Side chain swaps in a nanobody designed against a HigA antidote protein

The starting design was a nanobody modelled with its three binding loops (CDR1, CDR2 and CDR3) and part of its framework against a HigA family addiction module antidote protein from Bacteroidales. All structures and outcomes here were computed, with each swap's effect inferred from a predicted interface rather than measured.

Target sequence: MATYDFSNAIPYVPTHVGELINDELVASGLSVEQLSEKANIELIALNETISGKRQLSTEMALQIESVMGIPASLLLNIQIQYNSFLRRK

Starting nanobody: QVQLQESGGGLVQPGGSLRLSCAASGFTVSNYRMSWVRQAPGEGREWVSTIQSVIGTTYYADSVEGRFTIARDNVKNTLYLLMDSLKSDDTAVYYCARLEFIYGIPRPDYWGQGTQVTVSS

Computed backbone of the complex, before any changes:
């Protein structure tokens, strides 16, 4: 089967922090409910953060890091970058 | 097994419209970032559009913005590209791609076989 590398054709676009969290849930085989339970995060608050209805707090970022290993600073920086992008729109 | 199958291409006159479909199996379309990429004969690959997984924010190349719309149908597990005001420059094979996020960089991990769009008078 021919395999073509299209990776150079697709640019980075601004990414909401919920997209990154969802990517890691899929990769880890965890549900959002399981993350909520393991990280001791209220399920509604976590869902709202992932869906963009709530800003990710520093506390929640640290809770996610404790379970999934994603640096909290990375999560918060991604959110800052995305919010800056929205301001220009 | 992950599979993507594009369809809906064809011959259309300039100014015409077309809807491309990308039927997905082995995964749920709305859980992944998805893109359309096109390749004209003798040319490199050109990015067309991306839709983000969770929020569903859409992005377009400058060359198609305002004319093309990326969309998805979760019931049919299908990605779409709605193309309006087609020009001869849009003639290409169109591929849909699933993206994964590796090392902070979006990387296509699966592609379809493509569907030909030909815009000619």
């Amino acid at each position: 089967m021919a395999t073509y590398d299209f990776s150079n054709a697709i640019p980075y676009v601004p990414t909401h922090v919920g997209e990154l969290i969802n990517d890691e849930l899929v990769a880890s085989g965890l549900s959002v409910e399981q993350l909520s339970e393991k990280a001791n995060i209220e399920l509604i608050a976590l869902n709202e953060t992932i869906s963009g209805k709530r800003q990710l707090s520093t506390e929640m970022a640290l809770q996610i890091e404790s379970v999934m290993g994603i640096p909290a600073s990375l999560l918060l920086n991604i959110q800052i970058q995305y919010n800056s992008f929205l301001r220009r729109k | 097994q992950v599979q993507l199958q594009e369809s809906g291409g064809g011959l259309v006159q300039p100014g015409g419209s077309l809807r491309l479909s990308c039927a997905a199996s082995g995964f749920t379309v709305s859980n992944y970032r998805m893109s359309w990429v096109r390749q004209a004969p003798g040319e490199g690959r050109e990015w067309v559009s991306t839709i983000q997984s969770v929020i569903g924010t859409t992005y377009y190349a400058d060359s198609v913005e305002g004319r093309f719309t990326i969309a998805r149908d979760n019931v049919k597990n299908t990605l779409y590209l709605l193309m309006d005001s087609l020009k001869s420059d849009d003639t290409a094979v169109y591929y849909c791609a699933r993206l994964e996020f590796i090392y902070g960089i979006p990387r296509p991990d699966y592609w379809g076989q493509g569907t030909q769009v030909t815009v000619s008078s």

Numbering runs sequentially along each chain, without an antibody scheme. The nanobody's framework and CDR3 cradled the target's N-terminal loop around F6 and I10. CDR2 gathered around E19 on a target helix, while binder R33 and F101 met nearby D23. Each mutant was made from the best design at that point, called the parent sequence.

The mutant with S to F at position 35 showed poorer predicted binding. In CDR1, S35 had only grazed target I10. The mutant could not be placed reliably, but a phenyl ring may have been too bulky there.

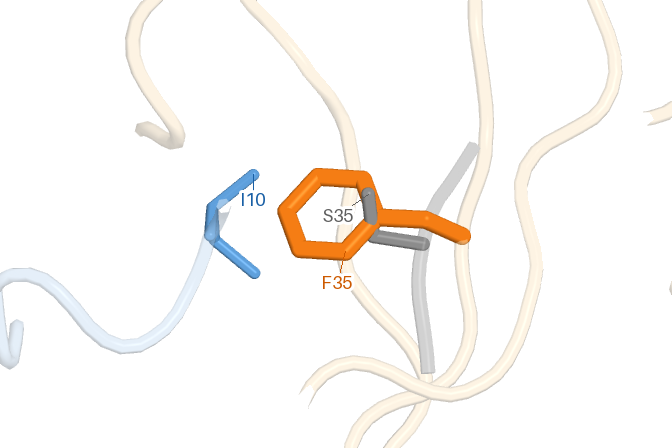
S to F at position 35 beside target I10, with the old side chain gray, the new one orange and target residues blue. In every panel, a dashed line is a polar contact in that particular model; a bond that most other predictions lack is treated as absent in the text.

Should the binder carry F to W at position 101, the prediction went, its affinity would hold roughly steady. This CDR3 phenylalanine lay against target L20 and D23. Where the larger ring would sit was uncertain, and the parent sequence was kept.

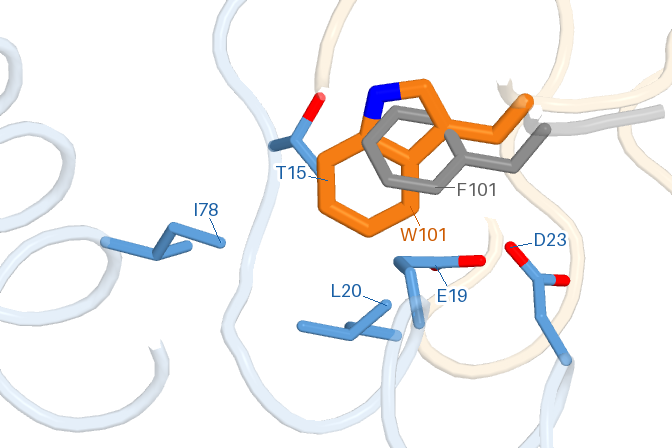
F to W at position 101, with target T15, E19, L20 and D23.

Our model estimated that Q to W at position 52 diminished binding. In CDR2, Q52 had hydrogen bonded to target T15 and rested against E19. Tryptophan may have crowded that spot, though there was no dependable structure to check.

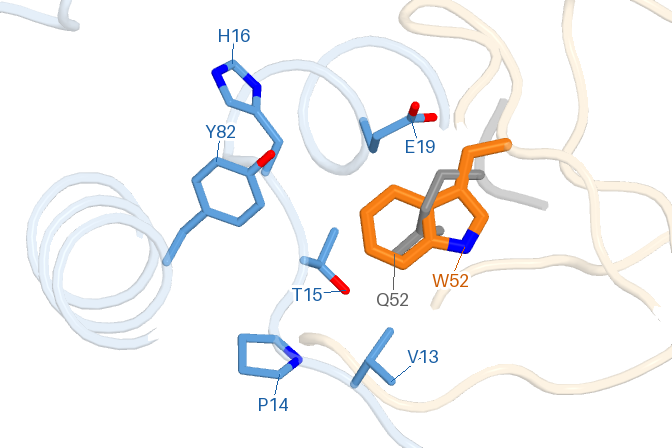
Q to W at position 52, near target T15, H16 and E19.

With Q to E at position 52 in place, predicted binding was weaker than for the parent sequence. The pose was unresolved, but glutamate is about glutamine's size, which points to a negative charge beside target E19 as a likely problem.

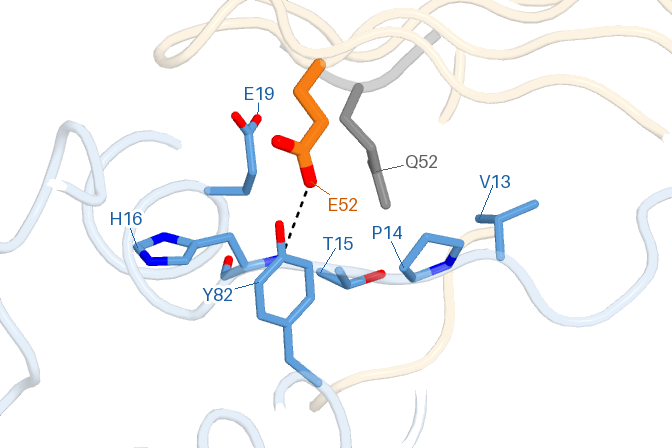
Q to E at position 52, near target T15, H16 and E19.

For R to Y at position 33, I to V at position 55 and F to L at position 101 together, the computed verdict was a loss. Binder R33 had formed a salt bridge with target D23, I55 had touched target H16 and S51, and F101 had covered target L20 and D23. The swaps removed a charge and shrank two hydrophobic side chains, but no clear pose emerged and none could be blamed alone.

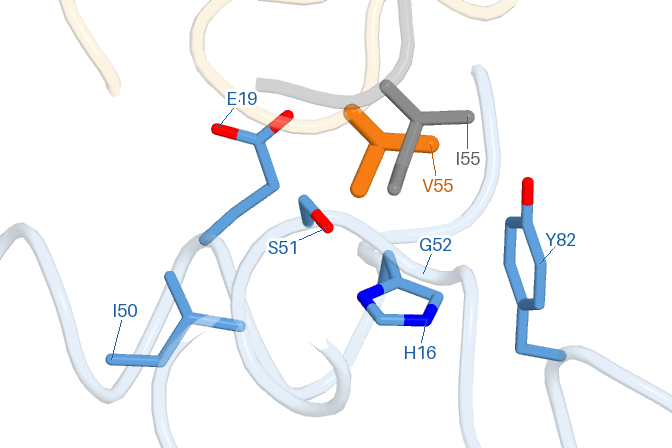
I to V at position 55, with target H16, E19 and S51.

A mutant combining Y to L at position 32, S to R at position 35 and V to Y at position 54 was classed as reducing predicted affinity. Binder Y32 had no consistent contact and S35 very little, whereas V54 had nestled against target E19, N22 and I50. Extra bulk at 35 or 54 was a possible cause, though the placement was uncertain and the effects inseparable.

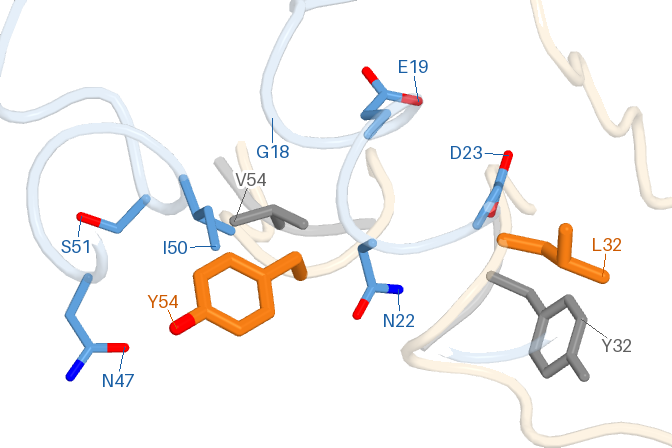
V to Y at position 54 and Y to L at position 32, with target E19, N22 and I50.

The mutant with Q to T at position 52 showed far better predicted binding and became the parent sequence. Threonine still touched target E19 but gave up the hydrogen bond to T15. Around it, binder N31 gained a hydrogen bond to target N22 and a contact with V26. Binder R33 traded its D23 salt bridge for a hydrogen bond to the backbone of target V13, and binder V54 let go of E19. The short, branched side chain probably allowed CDR1 to settle more favorably.

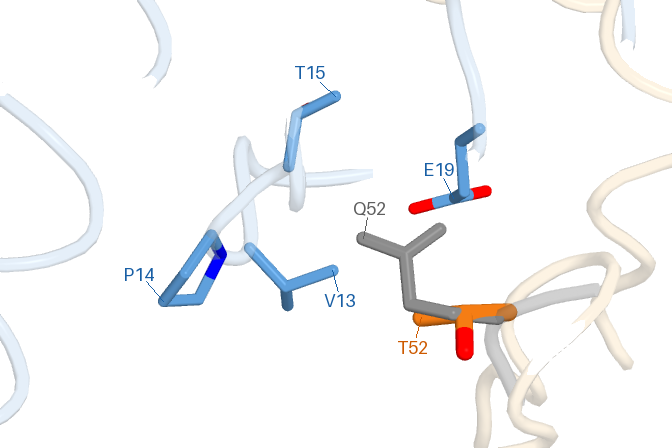
Q to T at position 52, with target V13, P14, T15 and E19.

Were the binder to carry T to N at position 52, its affinity was expected to fall sharply. No trustworthy pose came back. Asparagine is also small and polar, so threonine's particular shape against target E19 seemed to matter.

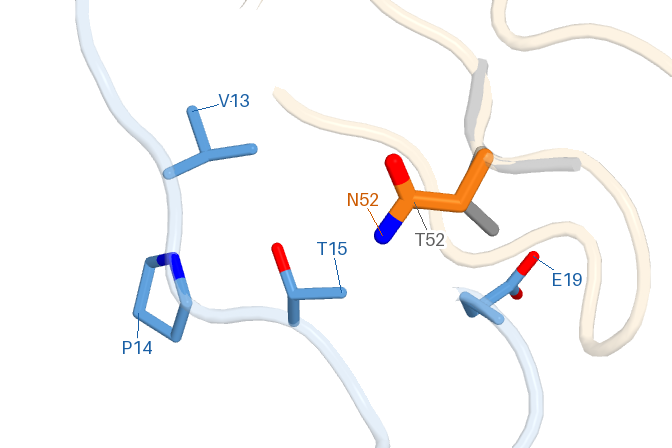
T to N at position 52, beside target T15 and E19.

Our model estimated that F to W at position 101, made in the T52 parent sequence, greatly diminished binding. Here F101 had touched target T15, E19, L20 and D23. The same swap had been neutral earlier, so the rearranged interface may have left less room, although the mutant's own geometry remained unclear.

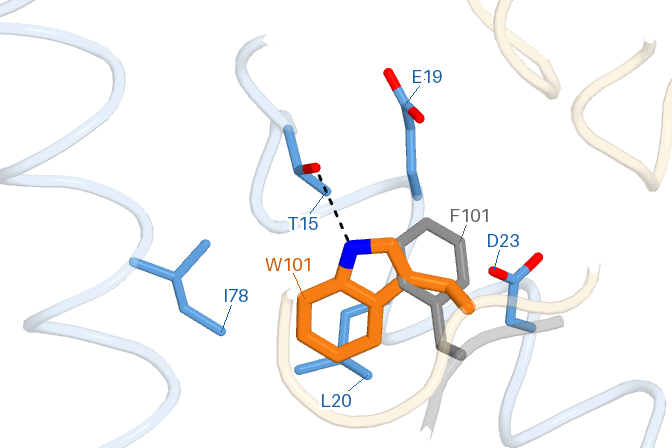
F to W at position 101, among target T15, E19, L20 and D23.

With S to H at position 53 in place, modelled binding was far weaker than for the parent sequence. This CDR2 serine had hydrogen bonded to target E19 through both backbone and side chain. Histidine probably could not copy that close grip, and the mutant found no convincing pose.

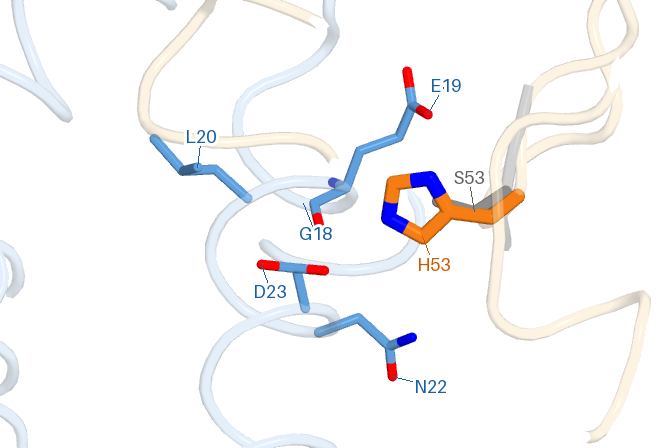
S to H at position 53, laid onto the earlier design's pose, near target G18, E19 and N22.

The computed verdict on T to Y at position 52 was a large loss. The new contacts could not be established, but as with tryptophan, an aromatic ring was plausibly too big beside target E19.

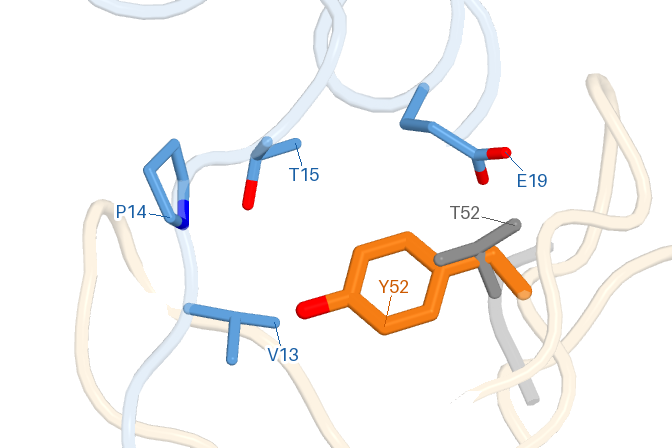
T to Y at position 52, with target V13, P14, T15 and E19.

The mutant with Y to F at position 59 was classed as strongly reducing predicted affinity. Either ring at this CDR2 position lay against target V13, P14 and F85. Elsewhere, binder V37 lost contact with target F6, and binder W111 with target D5. The swap removed only a hydroxyl, and the contacts did not readily explain so large a drop.

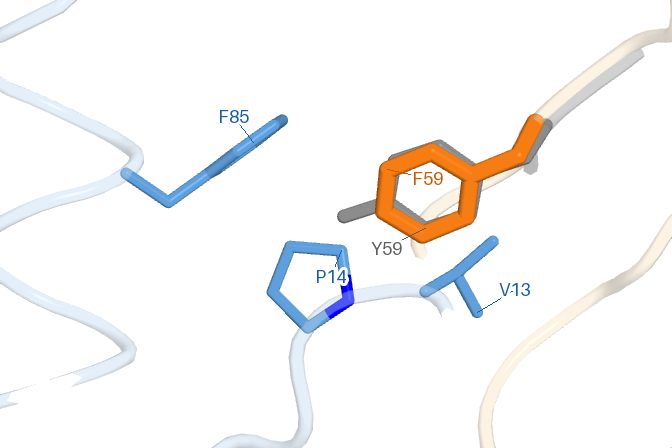
Y to F at position 59, with target V13, P14 and F85.

The mutant with T to K at position 52 showed far poorer predicted binding. Lysine might seem a natural partner for target E19, but no reliable complex emerged. Fit apparently mattered more here than complementary charge.

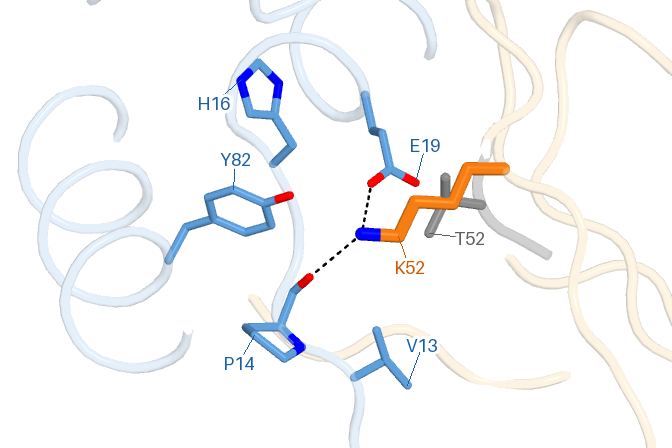
T to K at position 52, near target H16, E19 and Y82.

Should the binder carry E to R at position 100, the model indicated, its affinity would rise. The CDR3 glutamate had made no lasting contact, while arginine formed a salt bridge with target D23, the acid that R33 had released. Binder Y32 also reached target V26, W111 exchanged target D5 for I10, and P108 lost target F6. Reversing the charge near an acidic helix probably explained the gain, and R100 joined T52 in the parent sequence.

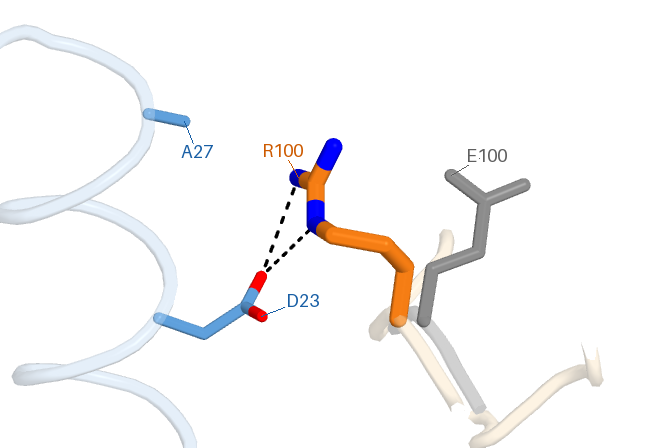
E to R at position 100, with target D23 and A27.

Our model estimated that F to K at position 101 greatly diminished binding. Lysine made a salt bridge with target D23 but lost the ring's contacts with T15, E19 and L20. The nanobody shifted, with CDR3 picking up target I10, P11 and T15, while binder N31 and Y32 left target V26 and T52 left E19. An added charge pair seemed a poor substitute for a well seated ring.

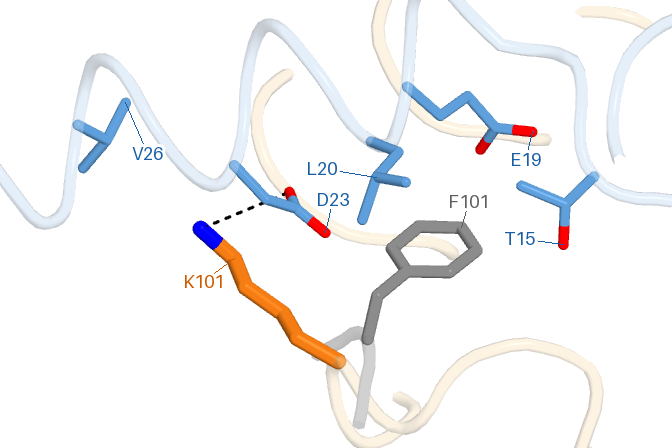
F to K at position 101, with target E19, L20, D23 and V26.

With A to W at position 97, I to L at position 105 and P to A at position 106 in place, predicted binding was stronger than for the parent sequence, and all three CDR3 swaps were kept. Where A97 had only brushed target I10, tryptophan lay against both A9 and I10. Position 105 made no steady contact either way, and A106 lost proline's contact with target Y12. Binder V37 and W47 gained target A9, R33 leaned onto target V13, and V37 and W111 released I10. Better hydrophobic filling by W97 was a plausible explanation, but no mutant isolated it.

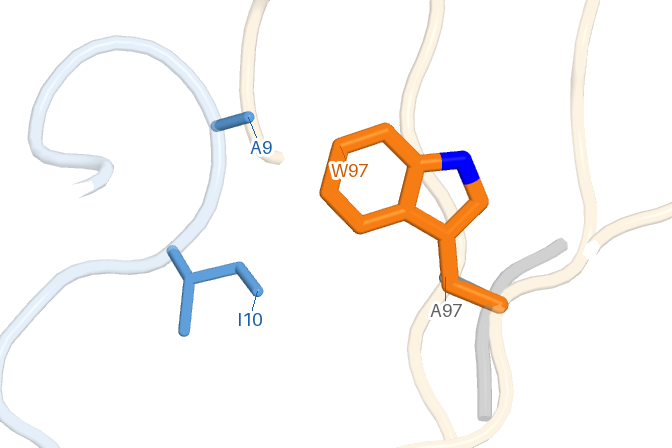
A to W at position 97, with target A9 and I10.

The best design overall carried T52, W97, R100, L105 and A106. Its interface was modelled confidently, and its predicted binding was far better than that of the start.

Final nanobody: QVQLQESGGGLVQPGGSLRLSCAASGFTVSNYRMSWVRQAPGEGREWVSTITSVIGTTYYADSVEGRFTIARDNVKNTLYLLMDSLKSDDTAVYYCWRLRFIYGLARPDYWGQGTQVTVSS

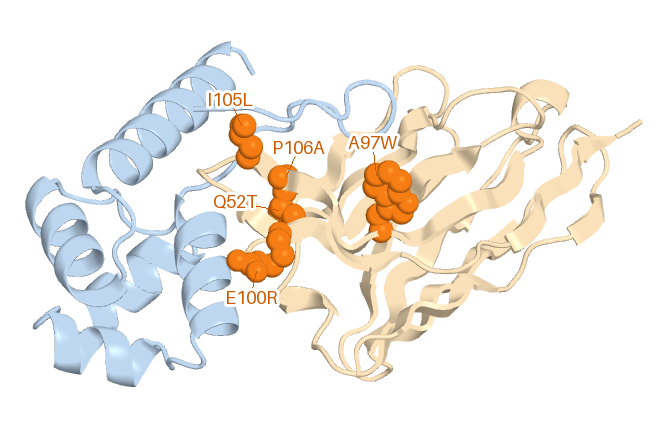
The whole final complex, with the target pale blue, the binder pale orange and side chains that differ from the start as orange spheres.

Against this target, the predictions favor a binder that grips the acidic helix while covering the N-terminal loop. At the helix, that means compact T52 and hydrogen bonding S53 beside target E19, arginines at 33 and 100 to pair with target E19 and D23 respectively, and phenylalanine at 101 against target L20. Binder N31, Y32, V54 and I55 line the surrounding surface. Along the loop, the favored design sets hydrophobic V37, W47, W97, L99 and P108 against the target stretch from F6 to V13, and keeps tyrosine, with its hydroxyl, at 59.

The predictions argue against long, bulky or charged residues at 52, and even asparagine there. They also disfavor phenylalanine at 35 or 59, histidine at 53, and lysine at 101, as well as tryptophan at 101 once T52 is present. Positive charge appears most useful where it can reach an acid without displacing a side chain that already fits.